Substitutions in a helical minibinder modelled against PilT

The starting design was a 74-residue minibinder that laid three helices against a target annotated as twitching motility protein PilT from Hyphomicrobiales, possibly a single domain of it. The structures and all effects on binding described here are a prediction model's presumably reasonable guesses, not measurements.

Target sequence: MNLLLDTHVAIWAISSPEMLSSKIKAILRDPANQTYVSTASIWEISIKFMVGRDKAMPFSGYEAIRHFTNAGSRILDITAEHAAATEKVVTAHADPFDRLLIAQAITEPLALVTRDRNVAAYSPTFITW

Starting binder sequence: GPSNRELSESNDPEDREFRRKMRKAFKKYLRRRLKEVKKKYKKKGSKELEEEIEDIEEQLRILDEADEEDARQQ

The binder's first helix lay over target Ala13, Pro17, Lys25 and Arg29. Its second helix set Phe18 and Met22 against the surface around target Ser15 and Phe59. The third ran past target Glu18 and Met19, with a salt bridge from binder Asp55 to target Arg115.

The first step combined R5L, L7Q and R19N. Binder Arg5 had rested on target Ala71, Leu7 on target Ala13, Pro17, Lys25 and Arg29, and Arg19 on target Ser15. The set was predicted to strengthen binding and was carried forward. Leu5 took over much of the patch that Leu7 had covered, Gln7 only grazed target Ile14 and His67, and Asn19 stayed on target Ser15. Binder Gly1 gained backbone hydrogen bonds to target Gln34 and Thr35. The N-terminus had apparently rearranged, but no single substitution could be credited.

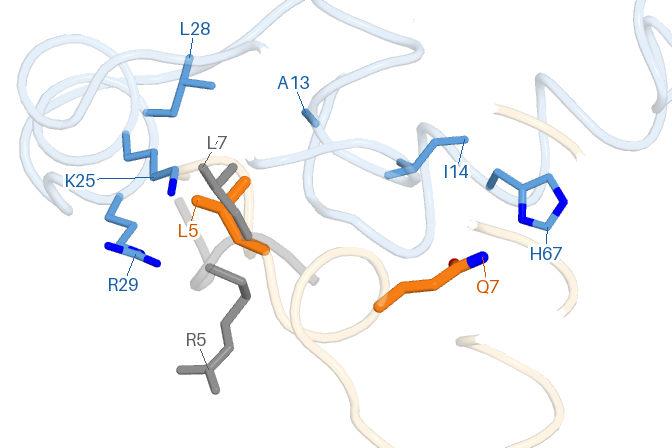
R5L and L7Q near target Ala13, Ile14, Lys25 and Arg29, with the old binder overlaid on the new pose, old side chains gray, new ones orange and target residues blue. The close-ups each come from a single predicted structure, whose polar contacts are dashed; the text follows the consensus of the predictions, so the two can differ.

The second step made E9D, Y29D and L63H. Binder Glu9 had touched target Pro17 and formed a salt bridge with target Arg29, while Tyr29 lay on target His8 and Leu63 on target Met19. By the model, this variant was far less likely to bind. It had no reliable placement, so there were no new contacts to examine.

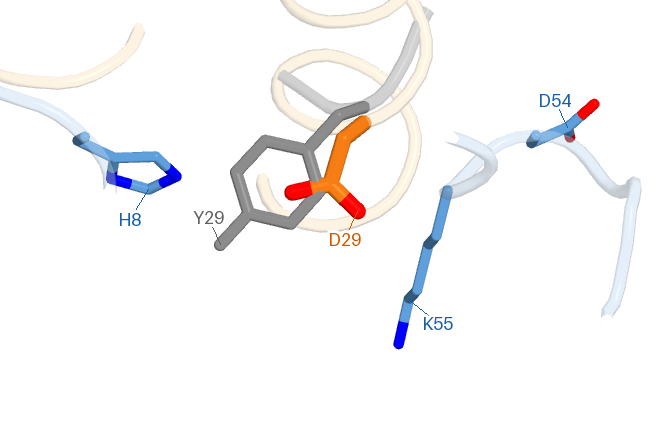
Y29D near target His8, Asp54 and Lys55, with the variant overlaid on the earlier pose.

Next came E9F, D55E and L63V, at binder residues that had engaged target Arg29, Arg115 and Met19, respectively. The modelled interaction became much weaker, and the binder's position was uncertain. Phenylalanine cannot form a salt bridge, which may have contributed, although the other substitutions could also have mattered.

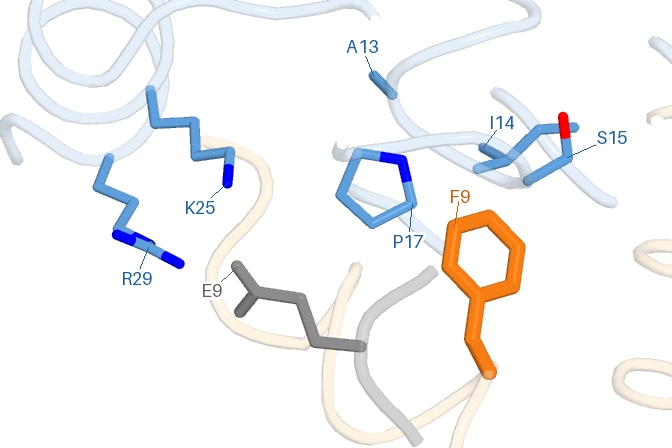
E9F near target Pro17, Lys25 and Arg29, with the variant overlaid on the earlier pose.

In step four, E9Y was joined by F26H and R32N. Besides Glu9, these replaced binder Phe26, which lay against target His8 and Trp12, and binder Arg32, which sat near the like charge of target Arg53. Binding was predicted to weaken sharply, with no dependable pose. Any relief of repulsion was perhaps outweighed by losing an acid and a nonpolar ring.

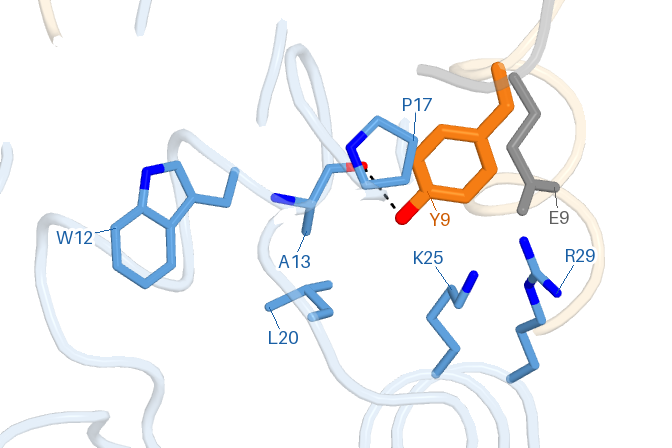
E9Y near target Pro17, Lys25 and Arg29.

The fifth step returned to binder Glu9 and Phe26 with E9S and F26S, and added Q59E where the glutamine had touched target Met19 and Arg115. The model rated binding much less likely and could not settle on an arrangement. The small serines plausibly gave up charge pairing and packing that a new acid near target Arg115 could not replace.

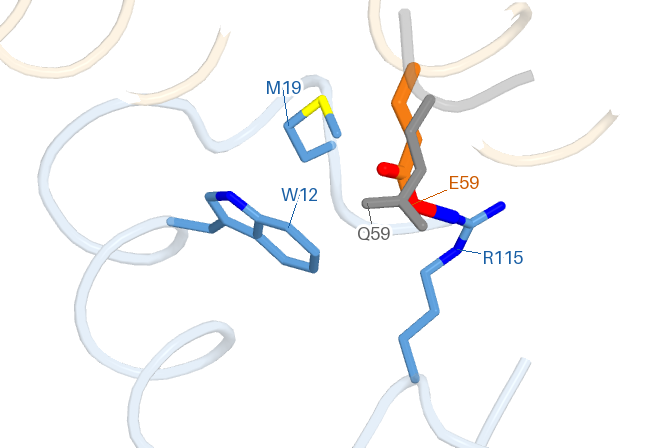
Q59E near target Trp12, Met19 and Arg115.

Step six introduced L5F, F18L and L63Y. Binder Leu5 had covered target Ala13, Lys25 and Arg29, Phe18 had contacted target Ile14, Ser15, Phe59 and His67, and Leu63 had met target Met19. The modelled interaction weakened greatly, leaving no credible pose. All three positions remained largely hydrophobic, suggesting that shape mattered at one or more of them.

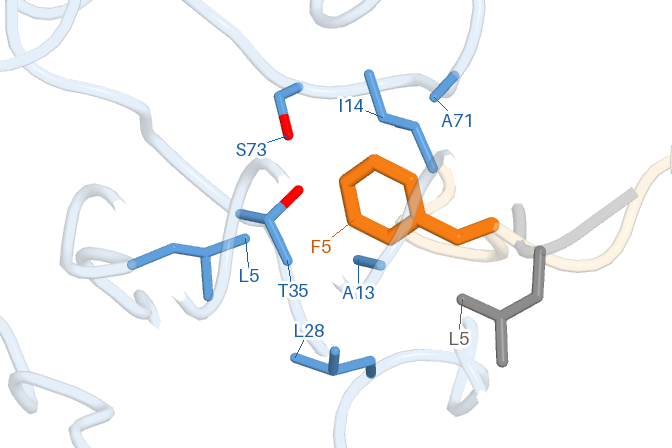
L5F near target Ala13, Ile14, Leu28 and Ala71.

F18L was then combined with Y29W and A66S. Along with the Phe18 contacts, this altered binder Tyr29 on target His8 and binder Ala66 on target Glu18. A large loss of binding was predicted, and the complex was poorly defined. Loss of the Phe18 ring, shared with the previous step, was one possible cause.

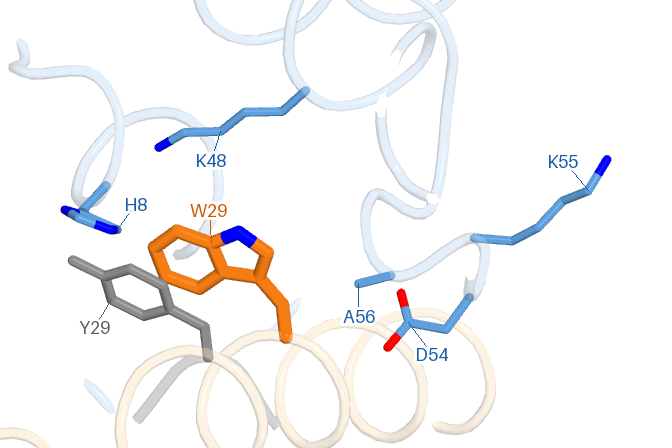
Y29W near target His8, Asp54 and Lys55.

The eighth step made L5E, K21I and R32L. Binder Leu5 had occupied the patch at target Ala13, Lys21 had just brushed target Pro58, and Arg32 had been near target Arg53. This variant was far less likely to bind, according to the model, which found no convincing pose. Despite the basic residues nearby, the patch may need a nonpolar partner more than an acid.

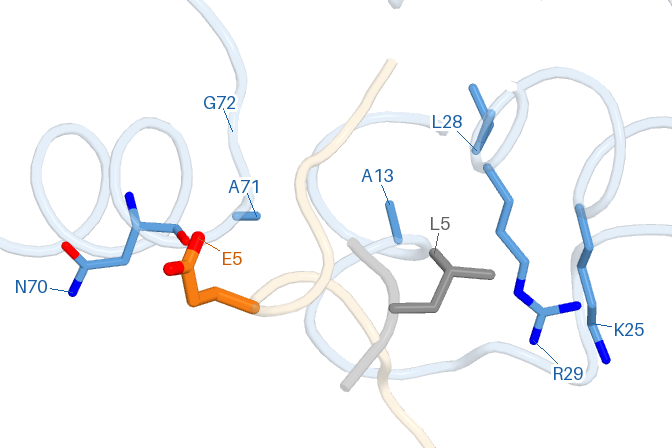
L5E near target Ala13, Lys25 and Arg29, with the variant overlaid on the earlier pose.

Step nine made Y29D alone, replacing the binder tyrosine that had rested on target His8. The modelled interaction got stronger, and this became the best design so far. Asp29 hardly reached target His8. Binder Asn4 gained contact with target Leu28, while Gly1 lost its backbone hydrogen bonds and Pro2 most of its contact with target Arg29. These changes did not clearly explain the gain, but Y29D was evidently not enough by itself to cause the loss in step two.

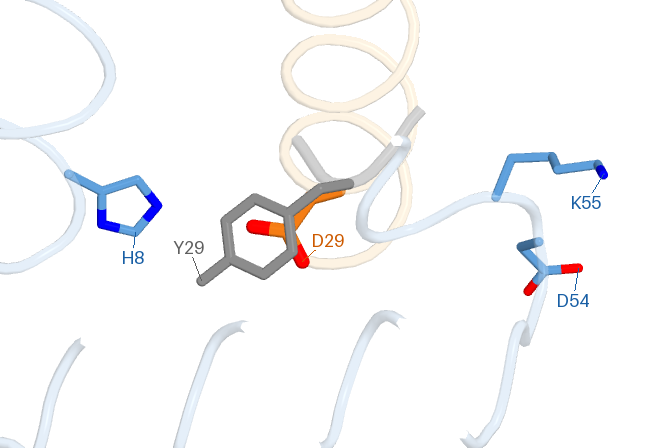
Y29D near target His8, Asp54 and Lys55.

The tenth step applied G1E, N4D and F18L. Binder Gly1 had skimmed target Leu28, Arg29 and Asn33, Asn4 had hydrogen-bonded to the backbones of target Leu28 and Ala71, and Phe18 still lay against target Phe59 and its neighbours. Predicted binding weakened severely, without a trustworthy pose. Aspartate lacks the asparagine side chain's hydrogen-bond donor, but the loss of Phe18 was also a candidate.

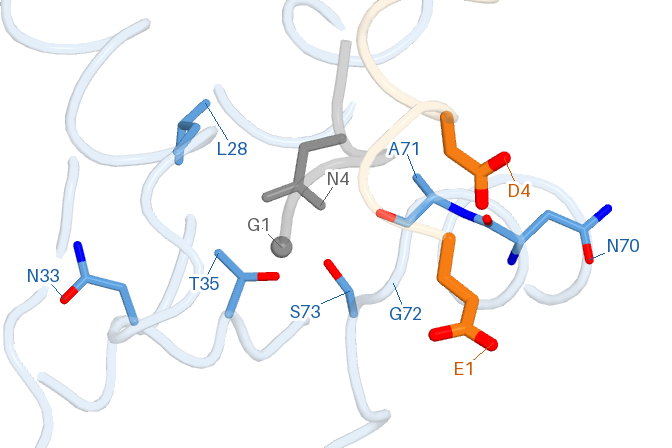
N4D and G1E near target Leu28, Asn33 and Ala71, with the variant overlaid on the earlier pose.

N4I, Q7L and L63H followed. Binder Asn4 had engaged target Leu28 and Ala71, Gln7 had by now formed a hydrogen bond to target His67, and Leu63 had touched target Met19. Predicted binding was essentially unchanged, and the set was not kept. Ile4 nestled among target Leu5, Ala13, Ile14, Leu28, Phe68 and Ala71, and Leu7 lay on target Ile14 and His67. Binder His63 hydrogen-bonded to target Glu18, which also paired with binder Arg23. These gains may have been offset by losing the side-chain hydrogen bonds of Asn4 and Gln7.

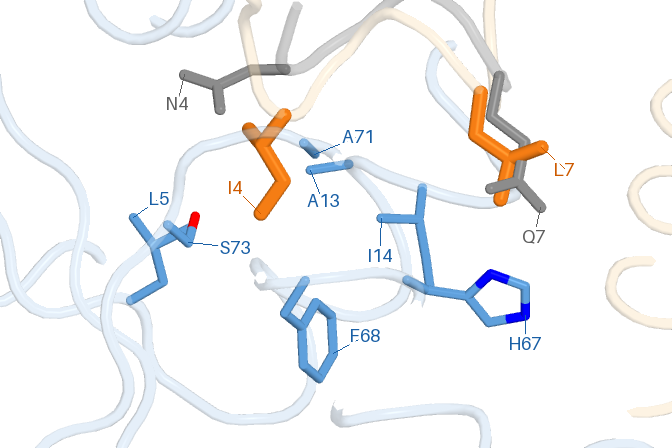
N4I and Q7L near target Ala13, Ile14, His67 and Phe68.

Step twelve comprised S3A, F18M and N19R. Binder Ser3 had hydrogen-bonded to the backbone of target Ala71, Phe18 had spanned target Ile14, Ser15, Phe59 and His67, and Asn19 had touched target Ser15. The model made binding far less likely. Ala3 moved to target Leu28 and Arg19 stayed on target Ser15, while binder Met18 no longer reached target Ile14 or His67. A flexible chain probably covered this surface less well than a ring, though that effect was not isolated.

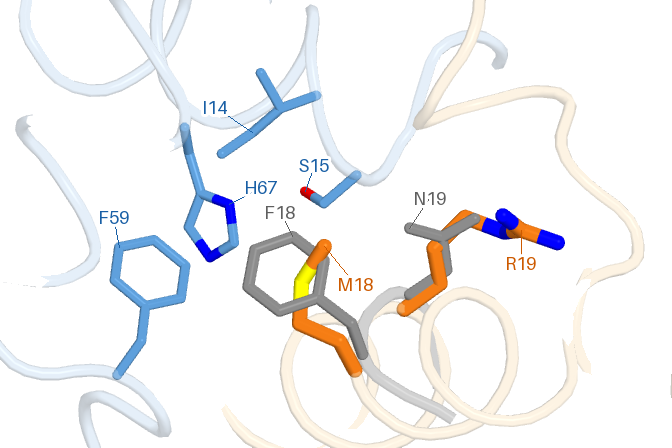
F18M and N19R near target Ile14, Ser15, Phe59 and His67.

In step thirteen, M22A shortened the binder side chain that had lain across target Ser15, Pro58 and Phe59. This single substitution was predicted to weaken binding greatly. Ala22 reached only target Pro58, the pose shifted, and binder Asn4, Leu5 and Gln7 each lost a contact. The methionine therefore appeared to act as an anchor, filling space that a methyl group could not.

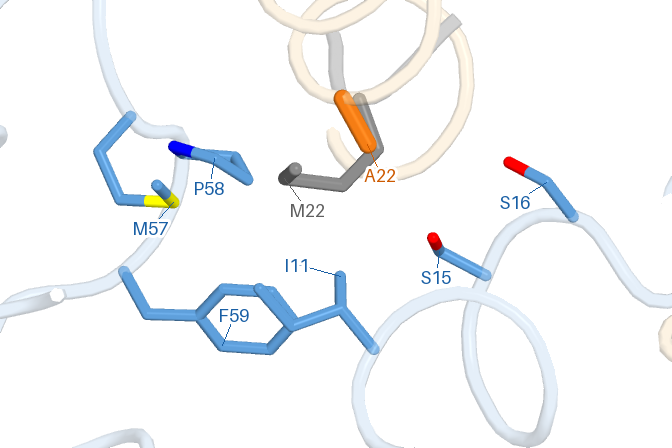
M22A near target Ser15, Pro58 and Phe59.

The next step combined L5M, E9R and F18L. Binder Leu5 and Glu9 had both contacted target Arg29, the latter through its salt bridge, and Phe18 had occupied the surface at target Phe59. The modelled interaction was much weaker, with no well-defined placement. Charge reversal beside target Arg29 could have been repulsive, although it was confounded with the other substitutions.

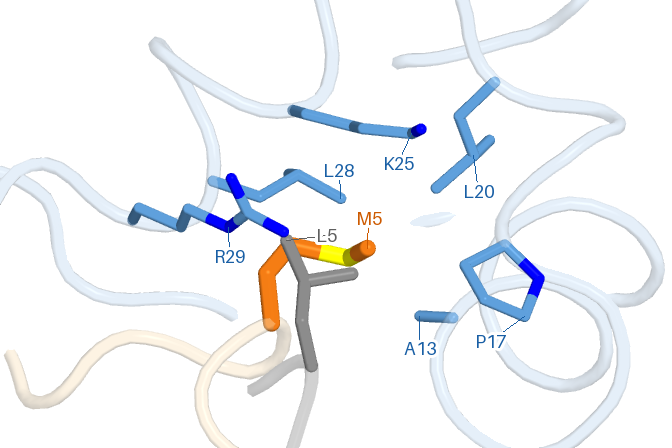
L5M near target Ala13, Lys25, Leu28 and Arg29.

Step fifteen made only L5R, at the binder leucine covering target Ala13, Lys25 and Arg29. Binding was predicted to weaken. Arg5 sat close to target Arg29, and binder Gln7 and Lys28 lost their contacts with target His67 and Asp54, respectively. The likely cost was the exchange of nonpolar packing for a positive charge on an already basic surface.

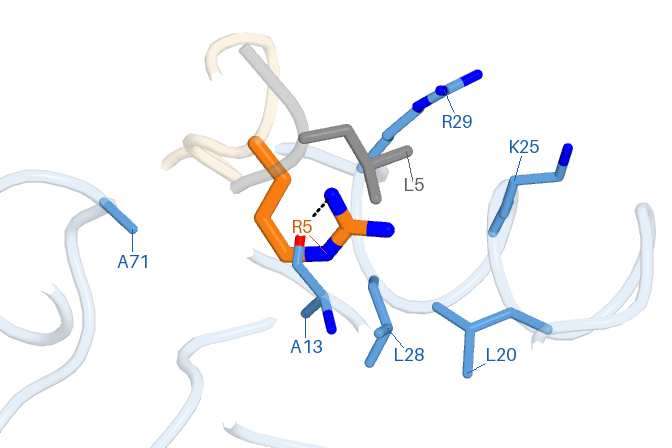
L5R near target Ala13, Lys25 and Arg29.

In step sixteen, P2K accompanied N4I and L63H. Binder Pro2 had made only glancing contact with target Arg29, Asn4 had bonded to target Leu28 and Ala71, and Leu63 had rested on target Met19. The variant was more likely to bind, by the model, and became the best design so far. Lys2 hydrogen-bonded to the backbone of target Asn70 and touched target Ala71, and Ile4 settled against target Ala13, Ile14, Leu28 and Ala71. Binder His63 and Arg23 again engaged target Glu18. The advantage over step eleven could have come from adding Lys2, keeping Gln7, or both, although Gln7 lost its hydrogen bond here too.

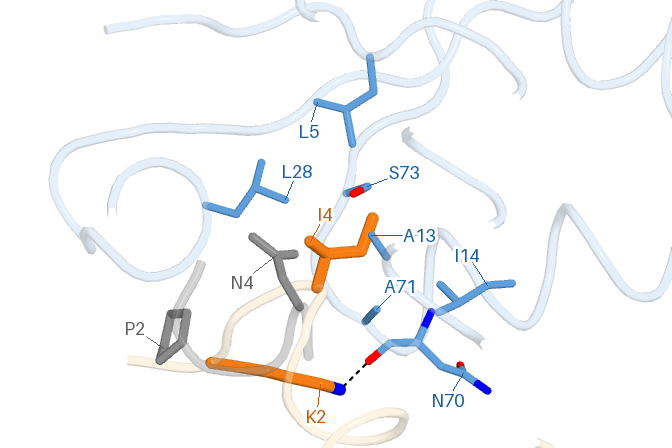
N4I and P2K near target Ile14, Leu28, Asn70 and Ala71.

E9D was next made alone, shortening the binder acid that had touched target Pro17 and paired with target Arg29. The modelled interaction got weaker. Asp9 kept the salt bridge but lost target Pro17, and other contacts shifted in both directions. The charge alone thus seemed insufficient, with glutamate's extra methylene probably supplying useful reach and packing.

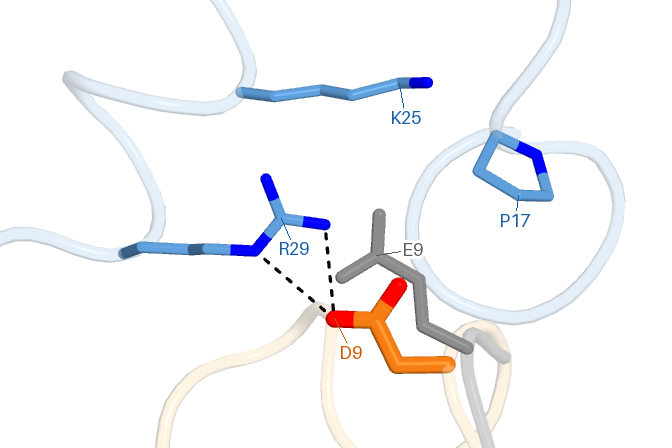
E9D near target Pro17, Lys25 and Arg29.

Step eighteen joined L5R, Q7L and E9D. Binder Leu5 had covered target Ala13, Lys25, Leu28 and Arg29, Gln7 had grazed target Ile14, and Glu9 had held target Pro17 and Arg29. By the model, binding became less likely. Leu7 moved onto target Ala13, but Arg5 scarcely met target Ala71, Asp9 had no consistent partner, and binder Lys2 lost its contacts. Leucine at position 7 apparently did not make up for two substitutions that had each weakened predicted binding.

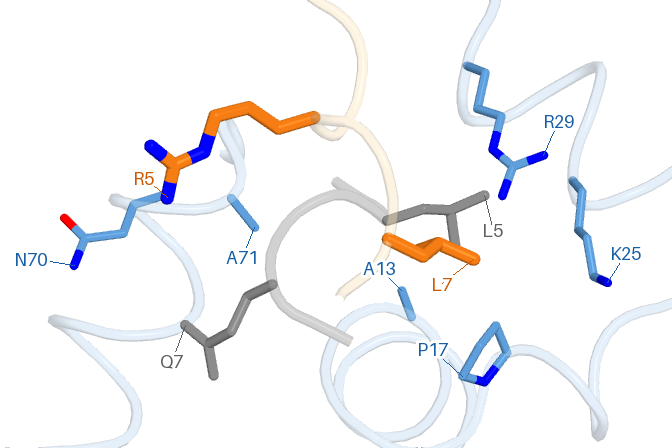
L5R and Q7L near target Ala13, Arg29 and Ala71, with the old binder overlaid on the new pose.

Step nineteen paired L5R and E9D, at the same binder sites beside target Arg29, with F26L, where the phenylalanine now lay on target Ile11. The set was predicted to weaken binding markedly. Leu26 still touched target Ile11 and Asp9 kept the salt bridge, but Arg5 contacted only target Arg29. Binder Lys2 lost its contacts and Ile4 left target Ile14. A loosened N-terminus probably contributed, and the share due to F26L remained unresolved.

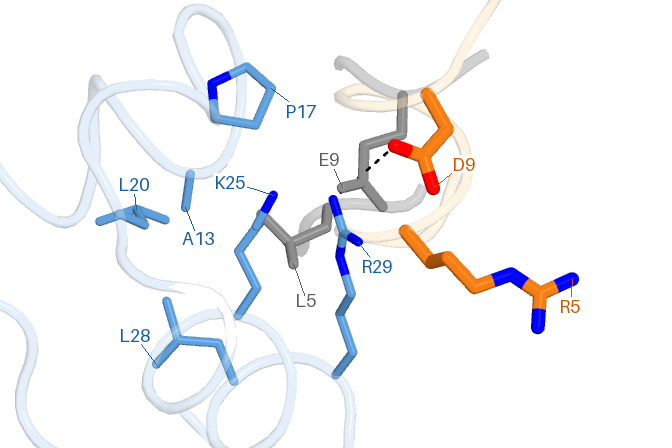
L5R and E9D near target Pro17, Lys25 and Arg29.

The best design overall came from step sixteen and carried P2K, N4I, R5L, L7Q, R19N, Y29D and L63H. It was predicted to bind far more strongly than the starting design, with a confidently modelled interface.

Final binder sequence: GKSILEQSESNDPEDREFNRKMRKAFKKDLRRRLKEVKKKYKKKGSKELEEEIEDIEEQLRIHDEADEEDARQQ

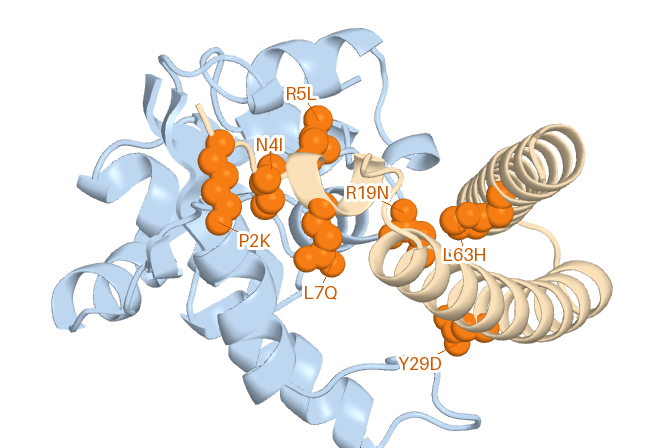
The final complex, with the target pale blue, the binder pale orange and side chains that differ from the start as orange spheres.

For this target, the predictions favored a long nonpolar side chain at binder position 22 over target Pro58 and Phe59, leucine at position 5 on the patch around target Ala13, and glutamate at position 9 reaching target Pro17 and Arg29. Single substitutions supported each of these, as they did aspartate over tyrosine at position 29, which ended near target Ala56. Evidence from combined substitutions favored phenylalanine at binder positions 18 and 26, isoleucine at position 4 against target Ile14 and Leu28, lysine at position 2 by target Asn70, and histidine at position 63 bonding to target Glu18. Salt bridges from binder Arg23, Arg32 and Asp55 to target Glu18, Asp54 and Arg115, respectively, completed the modelled interface. The predictions argued against truncating binder Met22, putting a positive charge at position 5, shortening Glu9 or removing its charge, and giving up the Phe18 ring.